Sequence changes in a nanobody designed against KhpA

The target was the bacterial RNA-binding protein KhpA.

Target sequence: MEELVCYIVSKLVDNPDAVEVIETREEDRVHIQVYIAPEDMGKVIGRQGKIARSIRSIIKAVGTKEQVMVSVDFDERER

Starting nanobody, numbered sequentially along the chain: QVQLVESGGGSVQAGGSLRLSCAASGNISSIKTMGWFRQGPGKEREGVASILPAFGLTYYTDSVKGRFTISQDNAKNTIYLQMNSLKPEDTAMYFCAGYSNNLLGIGKEGKYQYWGRGTQVTVSS

Predicted starting complex, target first:
Amino acid sequence: MEELVCYIVSKLVDNPDAVEVIETREEDRVHIQVYIAPEDMGKVIGRQGKIARSIRSIIKAVGTKEQVMVSVDFDERER
Amino acid sequence: QVQLVESGGGSVQAGGSLRLSCAASGNISSIKTMGWFRQGPGKEREGVASILPAFGLTYYTDSVKGRFTISQDNAKNTIYLQMNSLKPEDTAMYFCAGYSNNLLGIGKEGKYQYWGRGTQVTVSS
């Protein structure tokens, strides 16, 4: 799951050096925290949040196949 | 818990090549990003290259693109830095570093949790 998030986000942003992807896994739950440069946030969220929803849908489908509950959050970080 | 040991440094003439190695030991399953940093005389430590070993994704600072190649041997828990076409400005102490999360770039030195002692590279004209 985190590999797919890394790949997708890397294709959307202009500043990949500012991107960090943190996976936290507990038994049947996985949380993926993505940090993005402020100037790239719109590229990942998309108009009316459509891109972010698509990313979450893809990752949710993978989580269902792996029998885990998954969440993905996007947040800004200048570093 | 994690130890990083660099090797392969030395002196070489400009235009020459060196290959650095960084062997990781201990709780290496906790490392998701590995990188090479360098510190020249009177300069701040700067990122050179990094790799996400699980995915094989690699990143380079602009000044070394086309000349340096980071690679890995997961069976030996070792990463390498092949340095070709060396220039005097590449003279520095080279450090191996590790971090517990995925960085989609080299990132800043302050992110890295594990550090080797460094290996000196000297390029004479």
């Amino acid at each position: 799951m985190e590999e797919l998030v890394c790949y997708i986000v890397s294709k959307l942003v202009d500043n990949p050096d500012a991107v960090e992807v943190i996976e936290t896994r507990e038994e049947d739950r996985v949380h993926i925290q993505v940090y993005i440069a402020p100037e790239d946030m719109g590229k990942v969220i998309g108009r009316q949040g459509k891109i972010a929803r698509s990313i979450r849908s893809i990752i949710k489908a993978v989580g269902t196949k792996e029998q885990v509950m998954v969440s993905v959050d996007f947040d800004e970080r200048e570093r | 818990q994690v130890q990083l040991v660099e090797s392969g440094g030395g002196s070489v003439q400009a235009g020459g090549s060196l290959r650095l190695s960084c062997a990781a030991s201990g709780n290496i399953s906790s490392i998701k990003t590995m990188g090479w940093f360098r510190q020249g005389p009177g300069k701040e430590r700067e990122g050179v290259a990094s790799i996400l070993p699980a995915f094989g994704l690699t990143y380079y600072t602009d000044s070394v693109k086309g000349r340096f190649t980071i690679s890995q041997d997961n069976a030996k828990n070792t990463i390498y830095l092949q340095m070709n076409s060396l220039k005097p400005e590449d003279t520095a102490m080279y450090f191996c570093a590790g971090y517990s999360n995925n960085l989609l770039g080299i990132g800043k030195e302050g992110k890295y949790q594990y550090w080797g002692r460094g290996t000196q590279v000297t390029v004479s004209s």

All structures and binding outcomes described here came from computation, not experiment.

Variant 1 combined F55Q in CDR2 with L104I and K108R in CDR3. F55 had rested against target E2 and E3, L104 had contacted target C6, S10 and V19, and K108 had lain beside the like-charged target R79. Predicted binding was greatly reduced, and the starting design remained the current lead. No reliable complex was obtained, leaving the responsible change unidentified.

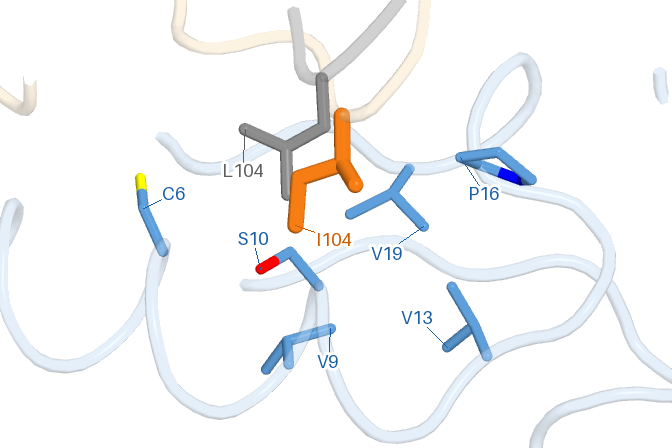
L104I near target C6, S10 and V19, with the old side chain in gray, the new one in orange and target residues in blue. Each close-up shows one of several predicted models, with close polar atoms joined by dashes; some don't hold up in repeat predictions, and the text doesn't count them.

Variant 2 carried F55S, Y99F and I106V. F55 had touched target E2 and E3, Y99 had hydrogen-bonded to target E20, and I106 had grazed target D17. Predicted binding improved greatly, making this the current lead. S55 and F99 stayed against target E3 and E20, respectively, while the V106 backbone bonded to target D17 and binder L52 reached target C6. Better seating of the loops may have outweighed the lost tyrosine hydrogen bond.

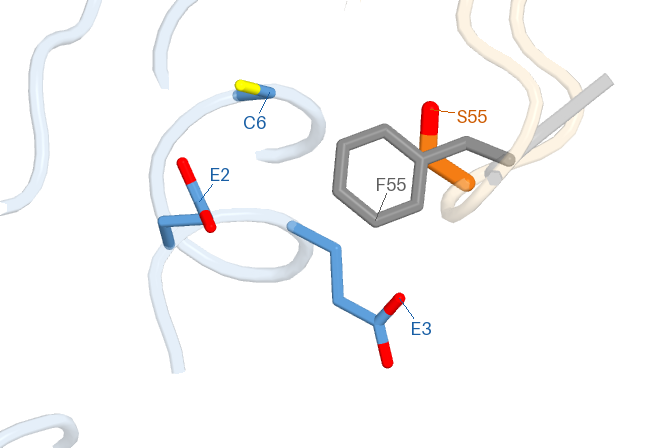
F55S beside target E2, E3 and C6.

Variant 3 introduced L57G, L104V and G105K. L57 had covered target C6 and Y7, L104 had nestled among target C6, V9, S10, P16 and V19, and G105 had skimmed target P16 and D17. It was expected to be a much weaker binder and could not be placed reliably. Shortening both leucines plausibly removed nonpolar packing against the target helix.

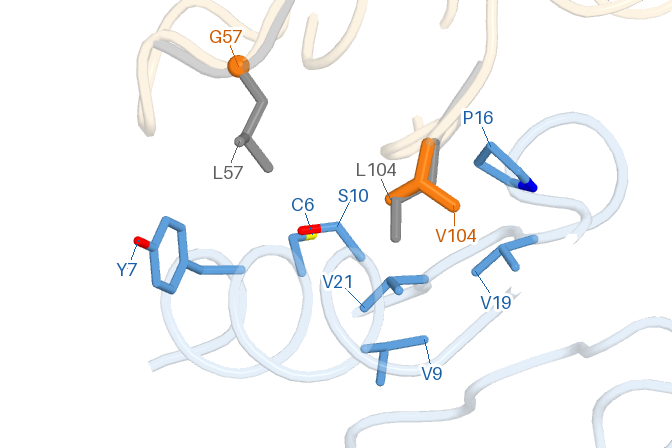
L104V and L57G overlaid on the current lead's pose, near target C6, Y7, S10 and V19.

Variant 4 comprised S55F, N101H and N102S. S55 had touched target E3, N101 had hydrogen-bonded to target E20, and N102 had bonded to target E2 and V21. A large improvement in predicted binding made it the current lead. F55 spread across target E3, L4 and Y7, and H101 bonded to target E2. S102 engaged that glutamate through both side chain and backbone while still pairing with target V21. The compact serine may have allowed a closer fit, although no change was tested alone.

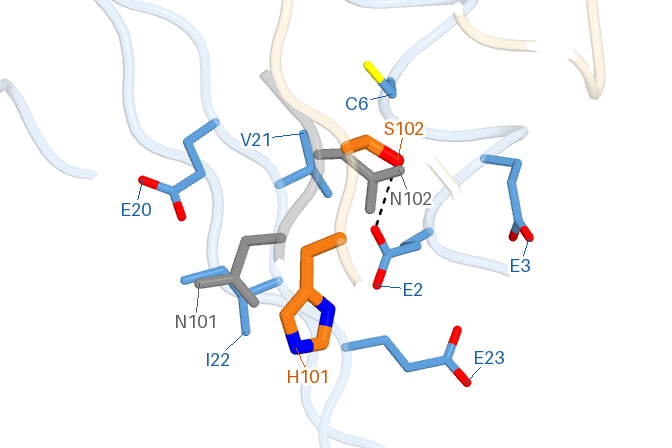
N102S and N101H with target E2, C6, E20, V21 and I22.

In variant 5, the changes were Y59L, S102A and L104M. Y59 had contacted target P16, S102 had bonded to target E2, and L104 had sat among target C6, S10, P16 and V19. Predicted binding fell sharply. L59 touched target P16 and D17, A102 kept its backbone bonds but lacked the hydroxyl, and the M104 side chain contacted only target C6. The missing hydrogen bond and sparser packing could both have mattered.

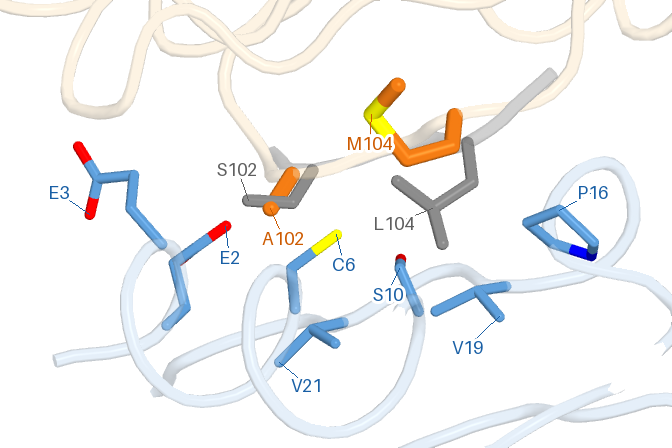
S102A and L104M with target E2, C6, S10 and V19.

Variant 6 contained K32L, S102E and L104W. K32, in CDR1, had formed salt bridges with target E2 and E3, S102 had bonded to target E2, and L104 had occupied the patch around target C6 and V19. A far weaker binder was predicted, with no dependable binding geometry. Replacing charge attraction with repulsion near target E2 was a likely cause, as was the bulk of tryptophan.

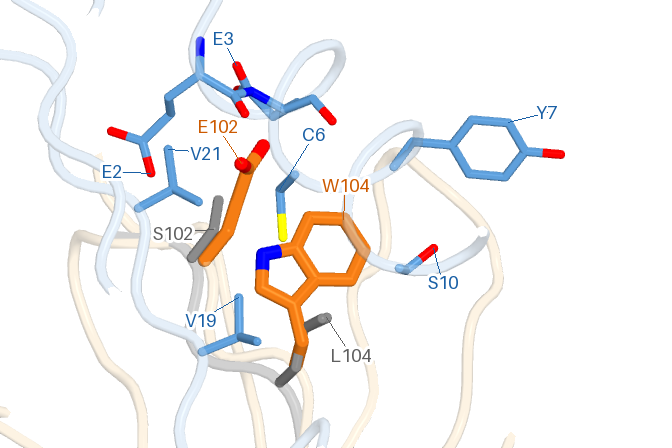
L104W and S102E superimposed on the current lead's pose, near target E2, C6 and V19.

Variant 7 altered CDR3 through S102I, L103M and G105K. S102 had engaged target E2, C6 and V21, L103 had leaned on target E20, and G105 had lightly touched target P16 and D17. Predicted binding was strongly reduced. The complex was too uncertain to interpret, but larger residues at binder positions 102 and 105 may have crowded the loop.

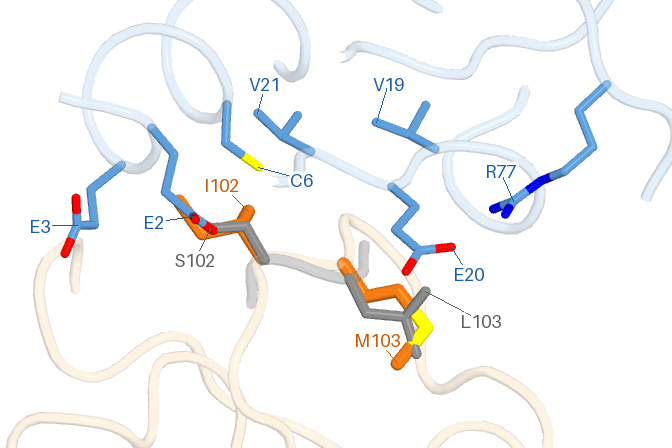
S102I and L103M overlaid on the current lead's pose, near target E2, C6, E20 and V21.

Variant 8 carried S100T, K108Q and G110E. K108 had only brushed target R79, and the other two had made no persistent contact. Predicted binding was essentially unchanged, so variant 4 remained the current lead. Q108 hydrogen-bonded to the backbone of target D17 and V19, and binder G107 also bonded to target D17, while binder F99 lost its packing on target E20. The contacts did not clearly explain why the added bonds brought no gain.

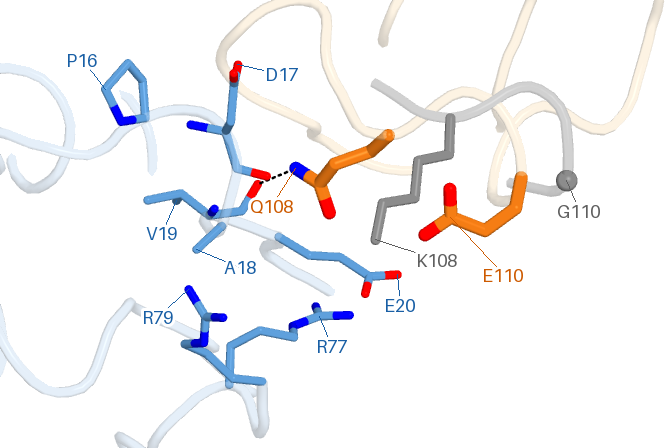
K108Q and G110E with target D17, A18, V19 and R79.

Variant 9 combined F55M, F99L and S102N. F55 had covered target E3, L4 and Y7, F99 had touched target E20, and S102 had gripped target E2. This design was expected to bind much more weakly. M55 contacted target E3 and C6 instead, L99 made no lasting contact, and N102 lacked the backbone bond to target E2. Since earlier leads had accommodated N102, the loss of both aromatic rings may have contributed.

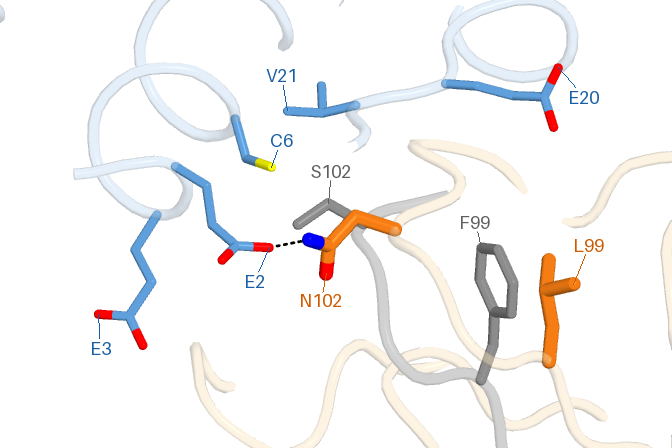
S102N and F99L with target E2, C6, E20 and V21.

F99L, S102E and G105R made up variant 10. F99 had lain against target E20, S102 had bonded to target E2, and G105 had grazed target P16 and D17. Predicted binding dropped steeply, and no credible complex emerged. As in variant 6, binder E102 may have been repelled by target E2.

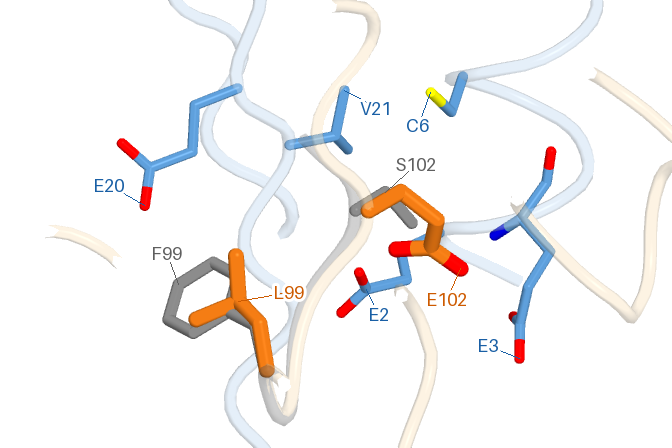
S102E and F99L placed on the current lead's pose, near target E2, E3 and E20.

Variant 11 introduced F55Y, S102T and L103R. F55 had contacted target E3, L4 and Y7, S102 had engaged target E2, C6 and V21, and L103 had touched target E20. The result was a large reduction in predicted binding, without a trustworthy pose. Threonine retained a hydroxyl, but its branch may have fitted poorly; either accompanying change could also have been responsible.

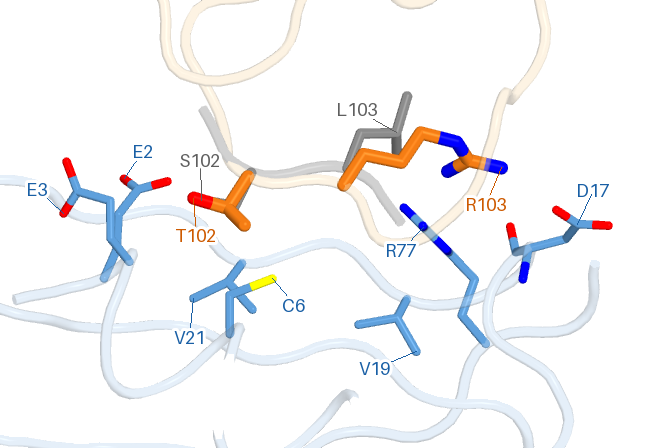
S102T and L103R overlaid on the current lead's pose, near target E2, C6, V21 and R77.

Variant 12 comprised I28V, F99Y and K108Q. I28 had made no stable contact, F99 had rested on target E20, and K108 had skimmed target R79. It was expected to be a stronger binder and became the current lead. V28 remained uninvolved, Y99 regained its hydrogen bond to target E20, and Q108 and binder G107 repeated the bonds seen in variant 8. Because K108Q had brought no net gain there, the tyrosine hydroxyl may have made the difference, alone or together with the glutamine.

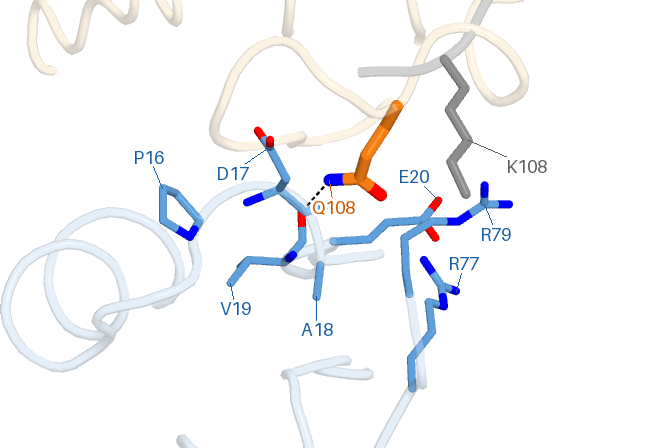
K108Q with target D17, A18, V19 and R79.

Variant 13 contained S102T, L104I and K111Y. S102 had bonded to target E2, L104 had contacted target C6, S10, P16 and V19, and K111 had formed a salt bridge with target E20. Predicted binding was greatly reduced, and the nanobody's placement was uncertain. Tyrosine removed a complementary charge, and beta-branched residues at binder positions 102 and 104 may have disturbed backbone pairing with the target strand.

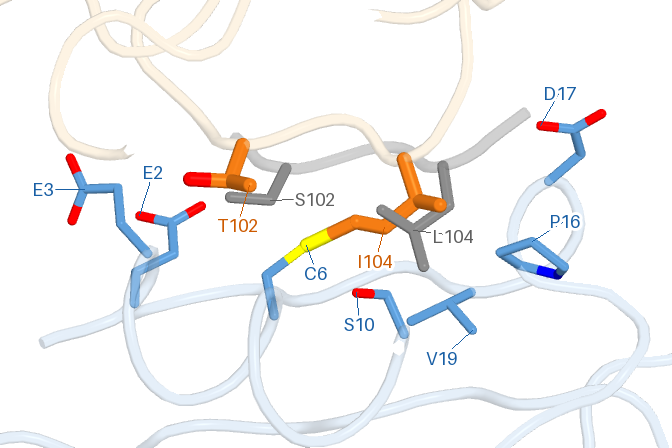
L104I and S102T with target E2, C6, S10 and V19.

Variant 14 carried A54I, F55I and S102D. A54 had touched target E3, F55 had spanned target E3, L4 and Y7, and S102 had bonded to target E2. A weaker binder was predicted. Both isoleucines contacted target E3, but I55 did not reach target L4 or Y7. D102 placed a negative charge beside target E2, and neither it nor binder H101 bonded to that glutamate, consistent with repulsion.

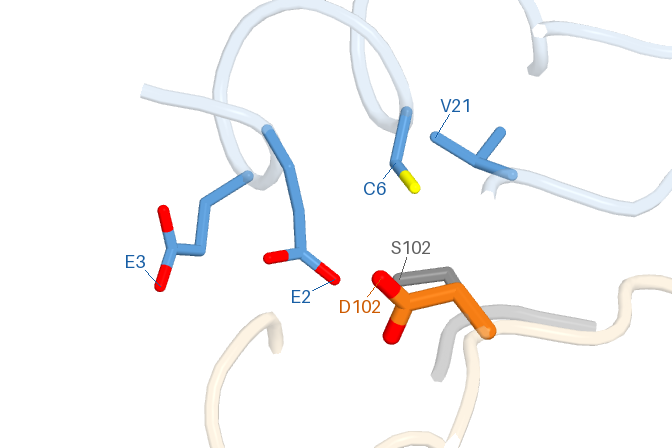
S102D beside target E2, E3, C6 and V21.

In variant 15, P53L, S100T and E109I replaced residues that had made no consistent target contact. Predicted binding stayed about the same, and variant 12 was retained. The new side chains also stayed out of contact, which probably explained the tolerance despite some nearby differences, including loss of the salt bridge between binder K32 and target E3.

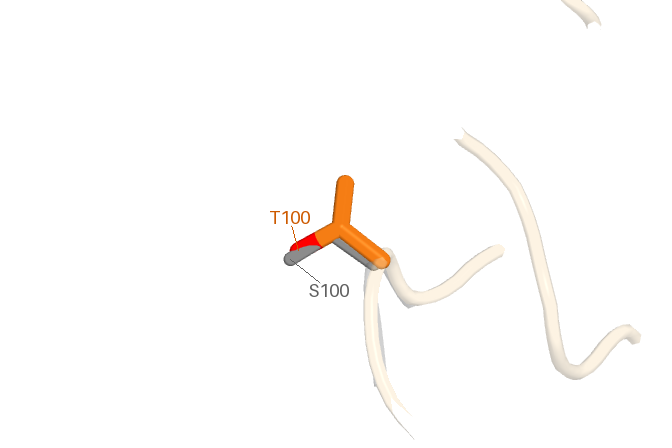
S100T, with no target residue near enough to be shown.

Variant 16 combined F55G, S102D and Q108L. F55 had covered target E3, L4 and Y7, S102 had bonded to target E2, and Q108 had bonded to the backbone of target D17 and V19. Predicted binding was much reduced. The nanobody shifted, with G55 scarcely reaching target E3, D102 facing the like-charged target E2, and L108 lying against target A18 and R77. Losing the ring and the amide probably compounded the repulsion.

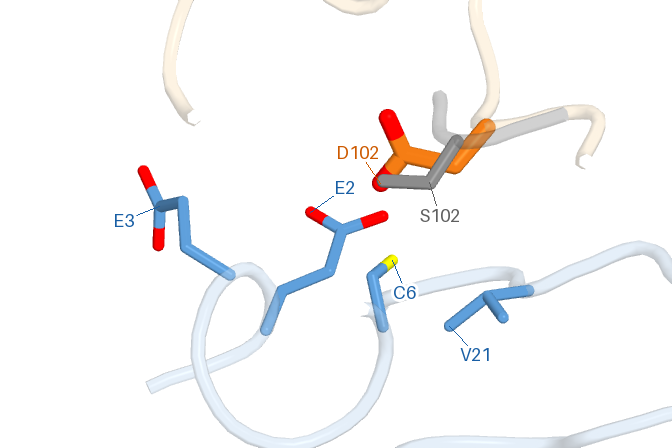
S102D with target E2, E3, C6 and V21.

Variant 17 introduced L52R, Y99A and G105K. L52 had grazed target C6, Y99 had bonded to target E20, and G105 had brushed target P16 and D17. It was expected to be a far weaker binder, and no convincing complex was found. Every replacement of G105 had ended this way, suggesting that the loop needed glycine's small size or flexibility, although other changes were always present.

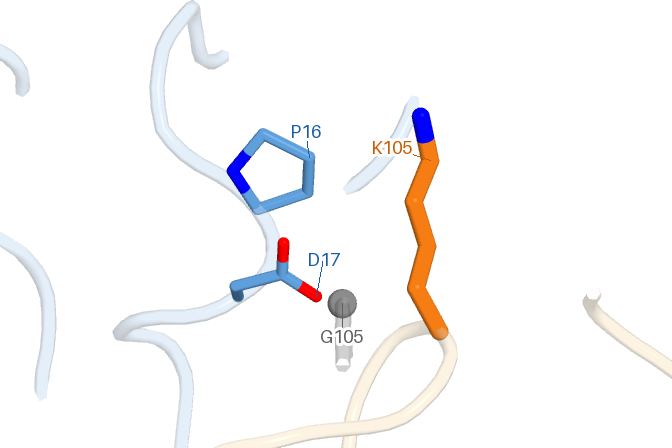
G105K beside target P16 and D17.

Variant 18 consisted of L52E, Y59N and L103I. L52 had made marginal contact with target C6, Y59 had rested on target P16, and L103 had touched target E20. Predicted binding declined sharply. E52 lay against target E3, N59 bonded to target D17, and I103 stayed on target E20, but binder V106 and G107 lost their backbone bonds to target D17. Those losses and the adjacent acidic side chains were plausible causes.

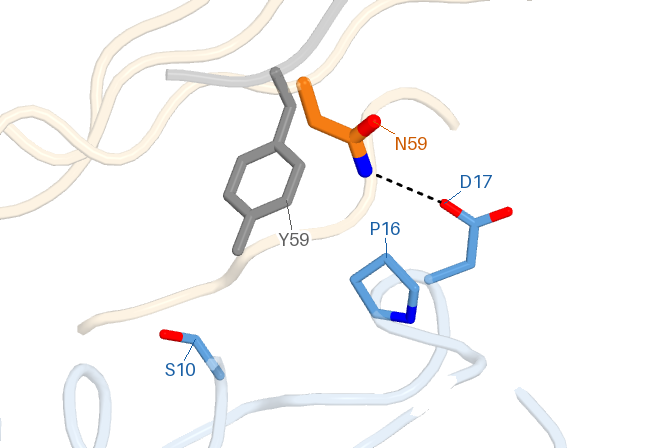
Y59N with target S10, P16 and D17.

Variant 19 carried F55M, Y59N and S102V. F55 had contacted target E3, L4 and Y7, Y59 had touched target P16, and S102 had bonded to target E2. A much weaker binder was predicted. M55 lost target L4, N59 only grazed target D17, and V102 kept its pairing with target V21 but no longer bonded to target E2. Reduced aromatic packing and the missing hydrogen bonds may both have contributed.

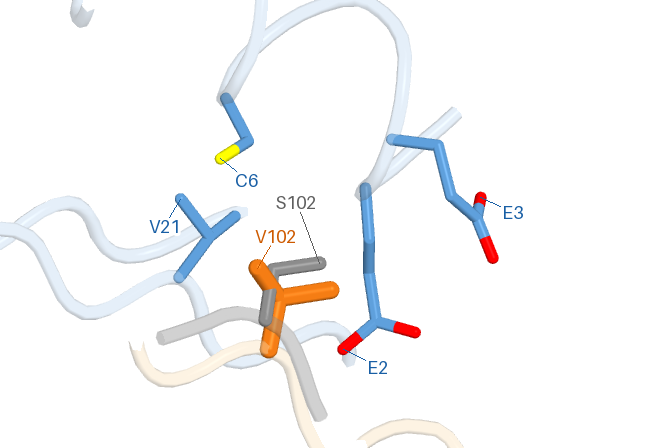
S102V beside target E2, C6 and V21.

Variant 12 was the best design overall, with predicted binding greatly improved over the start and a confidently modelled interface. Its net changes were I28V, N101H, N102S, I106V and K108Q, since F55 and Y99 had been replaced and then restored.

Final nanobody sequence: QVQLVESGGGSVQAGGSLRLSCAASGNVSSIKTMGWFRQGPGKEREGVASILPAFGLTYYTDSVKGRFTISQDNAKNTIYLQMNSLKPEDTAMYFCAGYSHSLLGVGQEGKYQYWGRGTQVTVSS

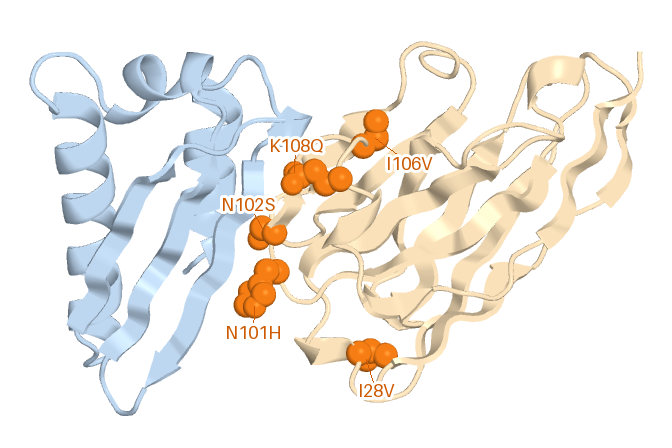
The final complex, with the target in pale blue, the nanobody in pale orange and side chains differing from the start as orange spheres.

Overall, the predictions favored a CDR3 whose backbone paired with target V21 and V19 through binder positions 102 and 104. They preferred a small hydrogen-bonding serine at 102 and histidine at 101, both engaging target E2, and leucine at 104 against target C6, S10, P16 and V19. Binder K32 complemented target E2 and E3, binder Y99, L103 and K111 met target E20, and the amide of binder Q108 reached the backbone of target D17 and V19. In CDR2, they favored aromatic or nonpolar side chains, with F55 and L57 on the target's first helix and Y59 on target P16. Although changes were only ever tested in groups, the predictions argued against acidic residues near target E2 and E3, beta-branching at binder positions 102 and 104, replacement of binder G105, and removal of the lysines facing the target's glutamates.